Q: What is the target?

A: It is a histidine phosphatase family protein, possibly just one domain of it.

Q: Here is the target sequence: MKTLLILRHAKSSWKFLDRSDHDRPLNRRGKRDAPKMGRLLKEKELVPDLVISSTAIRAKDTASAVAKHSGYKGKNTKFESLYAAEPAAYITVLRDLADTYQQVLIVGHNPGVEELIETLTGEIHIIPTCTLAHIEFDIEKWSAILGQRTVRGRLIEILRPDDSE

And here is the starting design, an 85-residue minibinder: HIFSREEIRKVSRKYEKDFLDFFKEDAKKHPEVFANIDEDDSELKKFLKKEIKKYTKKVEKNIPNPENYEAFKQLFFYTQLSAIL

The two are predicted to dock like this:
Amino acid sequence: MKTLLILRHAKSSWKFLDRSDHDRPLNRRGKRDAPKMGRLLKEKELVPDLVISSTAIRAKDTASAVAKHSGYKGKNTKFESLYAAEPAAYITVLRDLADTYQQVLIVGHNPGVEELIETLTGEIHIIPTCTLAHIEFDIEKWSAILGQRTVRGRLIEILRPDDSE
Amino acid sequence: HIFSREEIRKVSRKYEKDFLDFFKEDAKKHPEVFANIDEDDSELKKFLKKEIKKYTKKVEKNIPNPENYEAFKQLFFYTQLSAIL
């Protein structure tokens, strides 16, 4: 059994137009929502054993806040290839994960995150900022995702930051 | 004619590094729609919905020709912006 938590980064700011899009930061709402999502993961016992994000500031900072408030103890891993990426890039990263990881959080970007969820589960969902898809795979190895056996993930739940109480 | 996710992806890569320049240009053209969108982006979302519908019709009627190039660029930009708000 492998668990995948796919999170779209929290809401970003349009006030810093002298920066590149890659370096566009979280806004006030995003800075509130990312910690809430972290606490929600802790409450639901969905603490990841690996946290991955793109290198984009908004994804990195979302991942940092979520990791901190979930109780995750490891380092966050970043991939430039996940910035504004298509599903293929996410799948490449996932298939290369060490099989000792059982519950992985990936923080990424739309539309790629919505497309990835559809590719993995066959389900179409709208994923607003700071919204998480909880997916489970009946597999022993990460390399089995979309392999010859065509094993699909099962969408367990979609979580929003305001679901914390 | 409907933009596929694949077509959007291809155009997105072409304009990826220019995206903020498109944003700045459009914000100058429609300052009231782009004002304070960090606090409230509802007017921008309404504007994008309307403009996407408008440019979709333009693209469907006139593909391909030189006059459609600007319509394709605008449709791509507004579709991309709508997806990432």

Where does it sit?

A: Mostly against target loops, which offer nonpolar W14 and L17. The site also includes basic R8 and K11 and acidic E86 and E115. All structures and effects here are computed rather than measured, with each effect resting on a rating of the modelled interface.

Q: What do the binder mutations R5→W and L20→T do in helix 1?

A: Predicted affinity decreases, so the starting design stays as the baseline. Tryptophan cannot keep R5's salt bridge to target E118. L20 lies against target W14, S20 and D21, whereas the shorter threonine only grazes that loop. Either loss could be responsible.

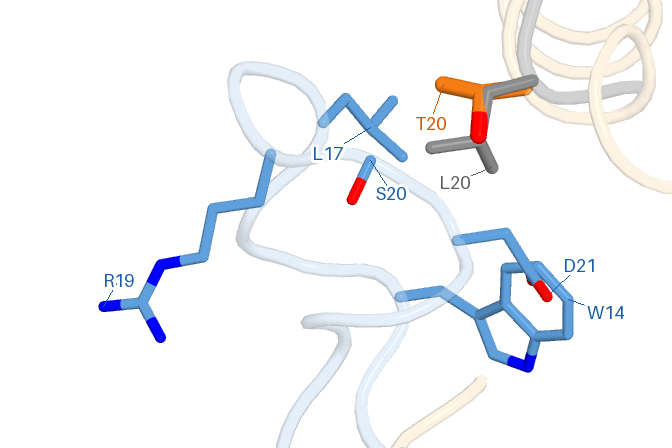
Binder L20→T is shown with the old side chain gray, the new one orange, and target W14, L17, R19, S20 and D21 blue. In every panel, a dashed line is a polar contact in that particular model; the text goes by what most predictions agree on, which may be fewer bonds.

Q: And R9→N, in the same helix?

A: It is predicted to be damaging and is dropped. Arginine forms salt bridges with target E86 and E115. Asparagine touches target P111 and hydrogen-bonds to E115, but a neutral amide is probably a poorer partner for this acidic patch.

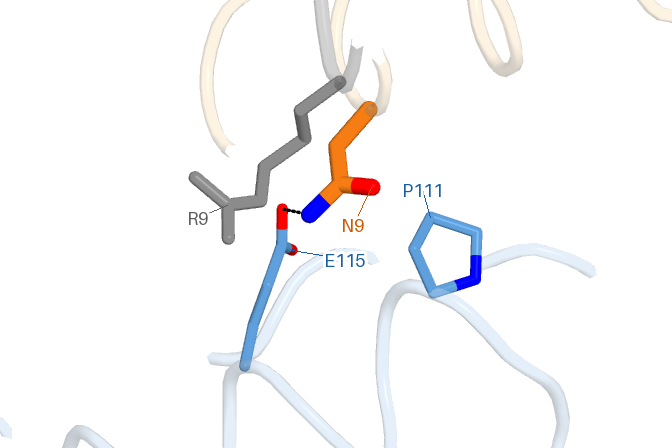
Binder R9→N appears with target P111 and E115, the old binder overlaid on the new pose.

Q: What about R13→K with E16→K?

A: The pair is predicted to be tolerated, without gain, so the baseline stands. K13 lacks the salt bridge to target E86, and position 16 trades packing against target Y83 for a faint contact with A84. Those contacts may be dispensable here, or the mutations may offset each other.

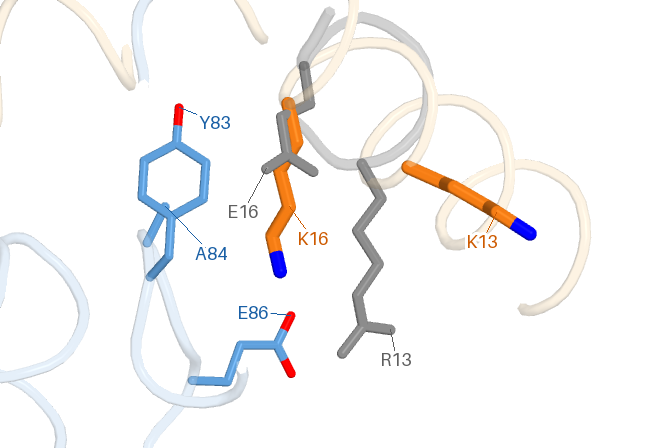
Binder E16→K and R13→K appear with target Y83, A84 and E86.

Q: How does E16→Q fare with I37→A, in helix 2?

A: Predicted affinity decreases sharply, and neither is kept. The mutant cannot be placed reliably, so its contacts are unknown. In the baseline, E16 rests against target Y83 and I37 against target W14. Alanine would offer that ring less nonpolar surface, though its effect is not isolated.

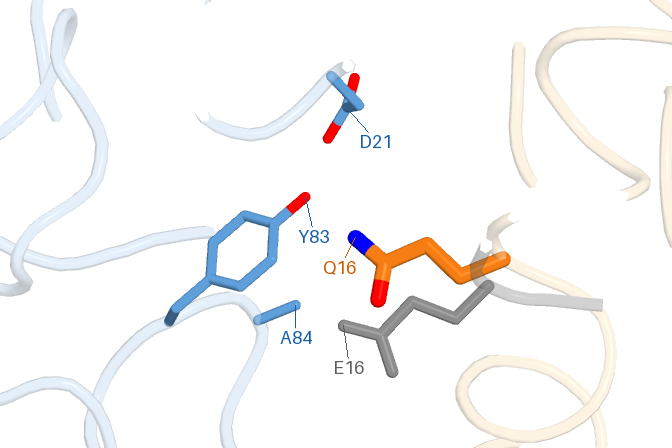
Binder E16→Q is overlaid on the earlier pose beside target D21, Y83 and A84.

Q: What happens with L85→D, at the C-terminus?

A: It is expected to enhance affinity and becomes the baseline. Leucine touches target W14, and its backbone hydrogen-bonds to R8. Aspartate instead forms a salt bridge with target K11 and a backbone hydrogen bond to S12, suggesting that an acid suits this basic corner. The binder also shifts, bringing its R9 into a salt bridge with target E118.

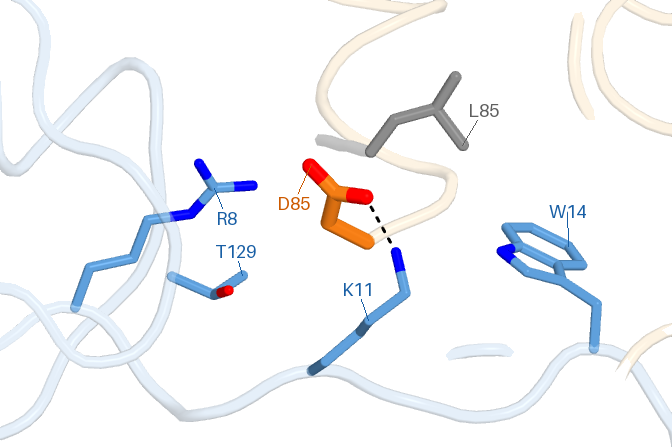
Binder L85→D appears with target R8, K11, W14 and T129.

Q: And E16→D with E43→A, in helix 3?

A: Predicted affinity increases, and both are carried forward. E16 now only brushes target P111, while D16 has no lasting contact, nor does either residue at position 43. The contacts do not explain the gain.

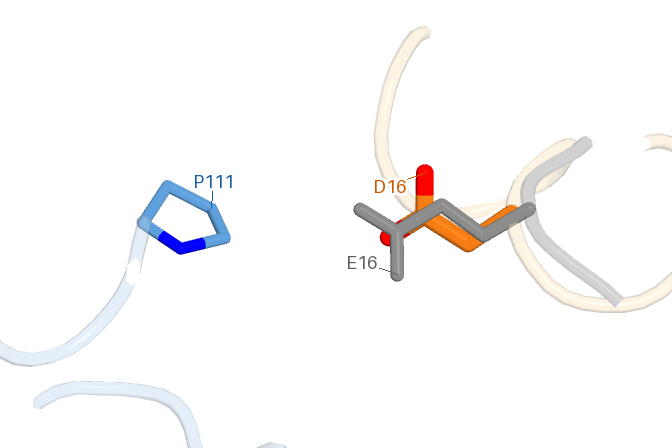
Binder E16→D appears with target P111.

Q: What about R13→V with Y78→V, in helix 4?

A: This mutant is predicted to be severely damaging and is discarded. R13 lies against target E86 and pairs with E115, while binder Y78 hydrogen-bonds to target E114. No dependable placement emerges for the mutant, but valine's side chain can supply neither a charge nor a hydrogen bond, so both mutations are suspect.

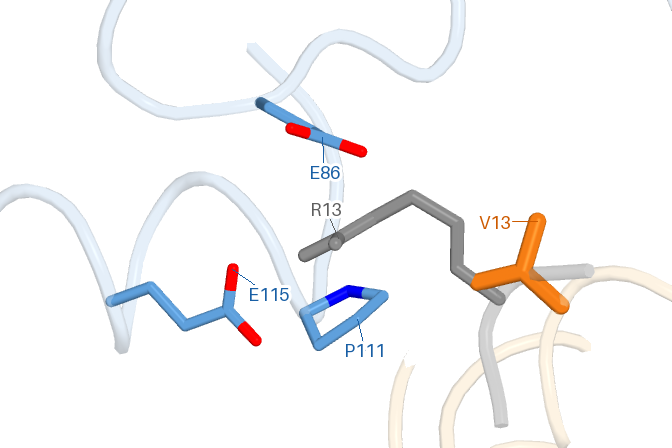
Binder R13→V appears with target E86, P111 and E115.

Q: What if R9→N and R13→K are combined?

A: They are expected to reduce affinity greatly, so the baseline holds. The arginines' salt bridges to target E115 and E118 vanish. N9 just reaches target E86, and K13 hydrogen-bonds to the backbone of target A84. Losing both links to the acidic patch is the likely cost.

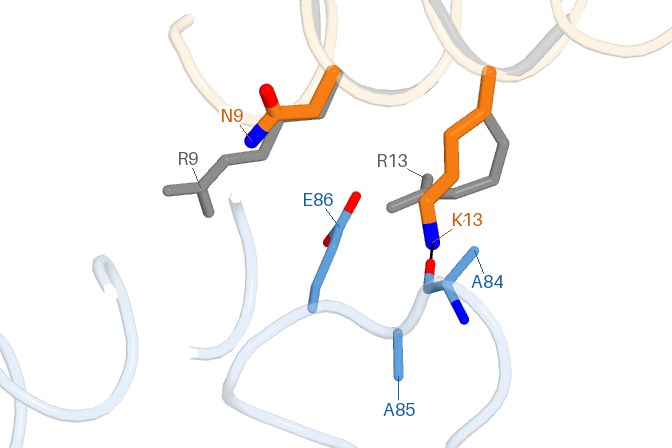
Binder R13→K and R9→N appear with target A84, A85 and E86, the old binder overlaid on the new pose.

Q: And R9→S with L44→M, in helix 3?

A: Predicted affinity decreases, and both are dropped. Methionine touches target W14 as leucine does, while serine replaces salt bridges to target E115 and E118 with a hydrogen bond to E115. That points tentatively to the lost charge, as with asparagine.

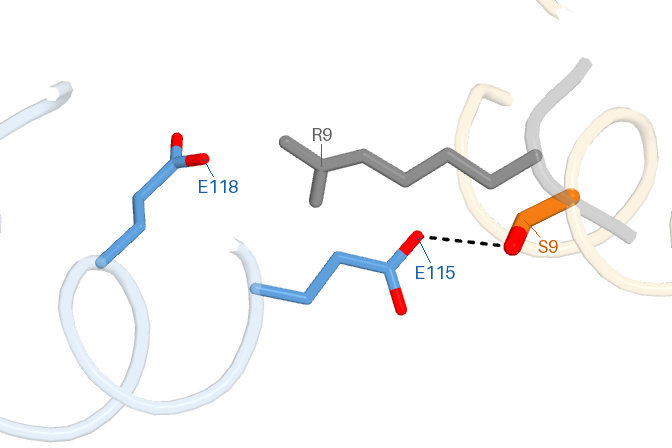
Binder R9→S appears with target E115 and E118.

Q: What do S12→T in helix 1 and F34→V in helix 2 do?

A: Together they are predicted to be advantageous, giving a new baseline. Position 12 has no stable target contact either way. F34 leans on target L17, whereas valine only skims W14, K15 and L17. The binder shifts: its K24 and K28 meet target L17 and its D38 hydrogen-bonds to target S13, while salt bridges to target E118 are lost. The smaller side chain may permit this seating, but neither mutation is tested alone.

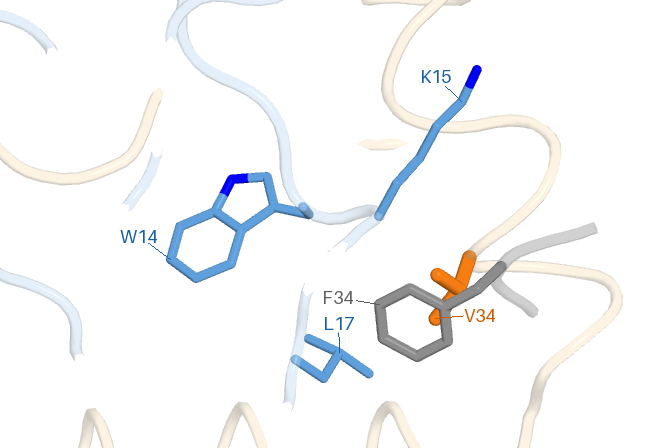
Binder F34→V appears with target W14, K15 and L17.

Q: How about N65→D, in a binder loop?

A: Predicted affinity is essentially unchanged, and the mutation is not adopted. Neither residue has a persistent target contact, which fits the added charge mattering little.

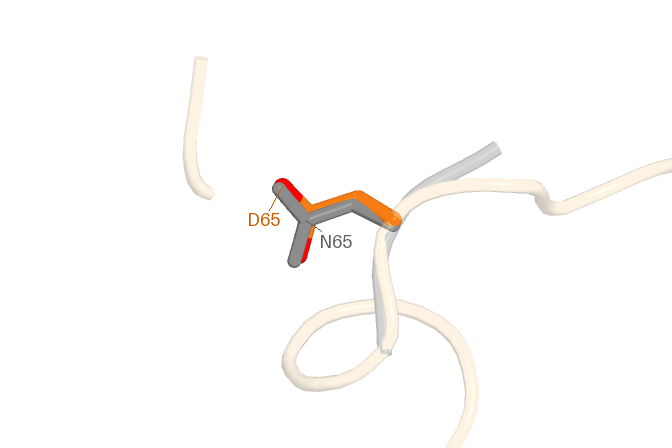
Binder N65→D appears with no target residue near enough to draw.

Q: And L20→K with Y69→E, in helix 4?

A: This pair is expected to reduce affinity steeply and is set aside. L20 rests against target W14 and D21, while lysine keeps only W14. Backbone hydrogen bonds from binder D38 to target N27 and from binder D85 to target K11 also disappear. Position 69 has no steady contact either way, making L20→K the likelier cause.

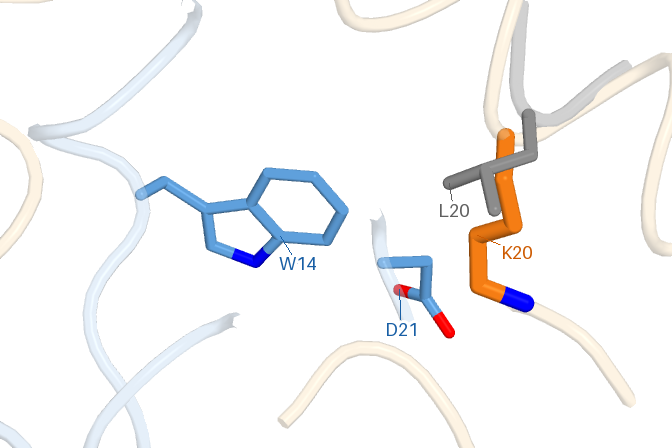
Binder L20→K appears with target W14 and D21.

Q: What if L20→K is paired with V11→G, in helix 1?

A: Predicted affinity again decreases sharply, leaving the baseline in place. K20 retains only target W14, and binder S82 loses hydrogen bonds to target N110 and E114. Position 11 does not engage the target before or after, although glycine could weaken the helix.

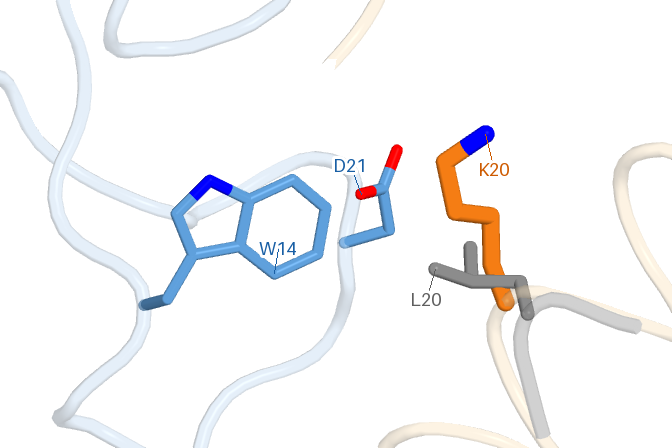
Binder L20→K is drawn beside target W14 and D21.

Q: And L20→K with the reversal V34→F?

A: That is predicted to be very damaging, and neither is kept. Phenylalanine lies more fully against target W14 and L17 than valine does, but K20 has no lasting contact, and binder K24 and K28 leave L17. Salt bridges to target E118 return without rescuing the mutant.

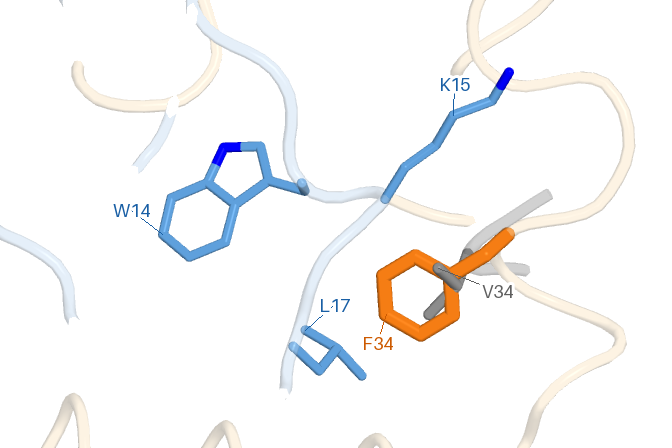
Binder V34→F appears with target W14, K15 and L17.

Q: What about D38→E and E39→L, in helix 2?

A: They are expected to reduce affinity greatly and are rejected. D38 fits against target S13 and K15, with hydrogen bonds to S13, the W14 backbone and, through its own backbone, N27. E39 forms a salt bridge with target R28. The mutant's placement is uncertain, but a longer acid may misfit that network, and leucine cannot pair with arginine.

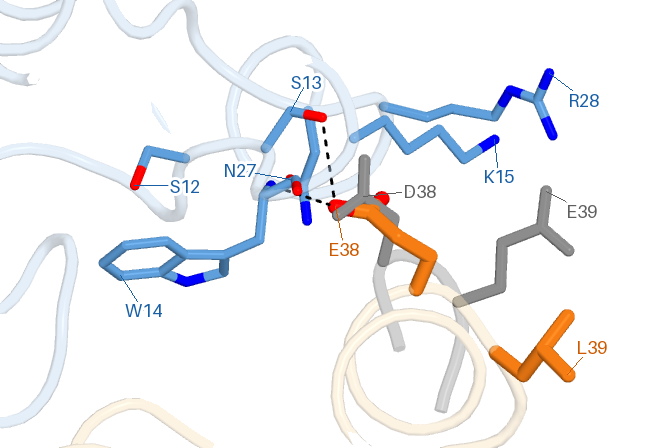
Binder D38→E and E39→L appear with target S12, S13, W14, K15, N27 and R28.

Q: What does L20→K do alone?

A: Predicted affinity decreases sharply, so leucine stays. Lysine still touches target W14 but loses D21, and hydrogen bonds from binder D38 and S82 break. This mutation could therefore account for the losses in the pairs containing it. Leucine's branched, nonpolar shape probably seats the binder in a way that flexible, charged lysine cannot.

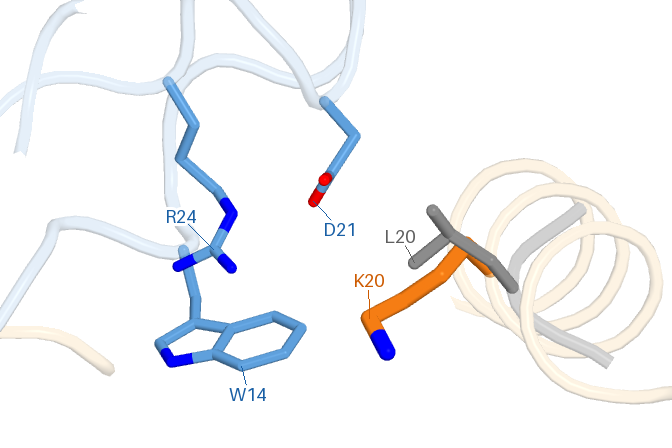
Binder L20→K appears with target W14, D21 and R24.

Q: And V11→G with V34→F?

A: The combination is predicted to be highly damaging and is not retained. Position 11 still makes no steady contact. Phenylalanine presses against target L17 where valine only brushes it, while binder K24 loses L17 and hydrogen bonds to target N27 and E114 go. Extra bulk, a looser helix or both could be responsible.

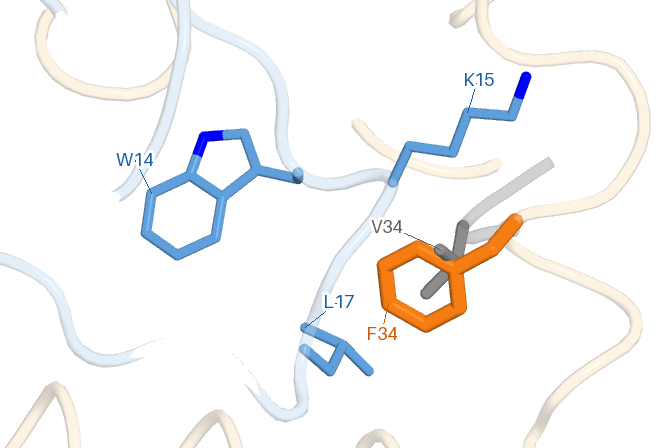
Binder V34→F is drawn beside target W14, K15 and L17.

Q: Which design comes out best overall?

A: The one carrying S12→T, E16→D, F34→V, E43→A and L85→D. Its predicted affinity is far above the start's, and its interface is confidently modelled. Its sequence is: HIFSREEIRKVTRKYDKDFLDFFKEDAKKHPEVVANIDEDDSALKKFLKKEIKKYTKKVEKNIPNPENYEAFKQLFFYTQLSAID

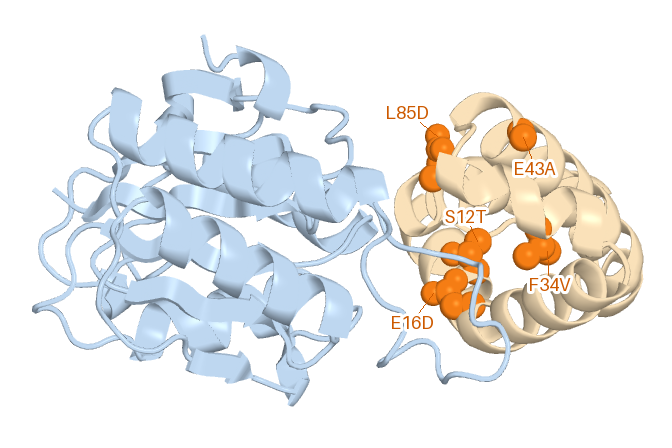
The final complex shows the target pale blue, the binder pale orange and side chains differing from the start as orange spheres.

Q: So what does this target want from a binder?

A: The predictions favor nonpolar side chains around target W14, supplied by binder L20, F23, I37 and I84, with the clearest evidence for L20. They favor arginines at binder positions 9 and 13, facing target E115 and E86, and acids at 39, 41 and 85, facing target R28, R29 and K11, though only D85 is tested alone among those acids. Binder D38, Y78 and S82 add hydrogen bonds, and a modest side chain at 34 may help the fit.

They argue against lysine at 20 and against removing the charge at 9. With less certainty, since the evidence comes from paired mutations, they also discourage glycine at 11, smaller residues at 37 or 78, and altering D38 and E39.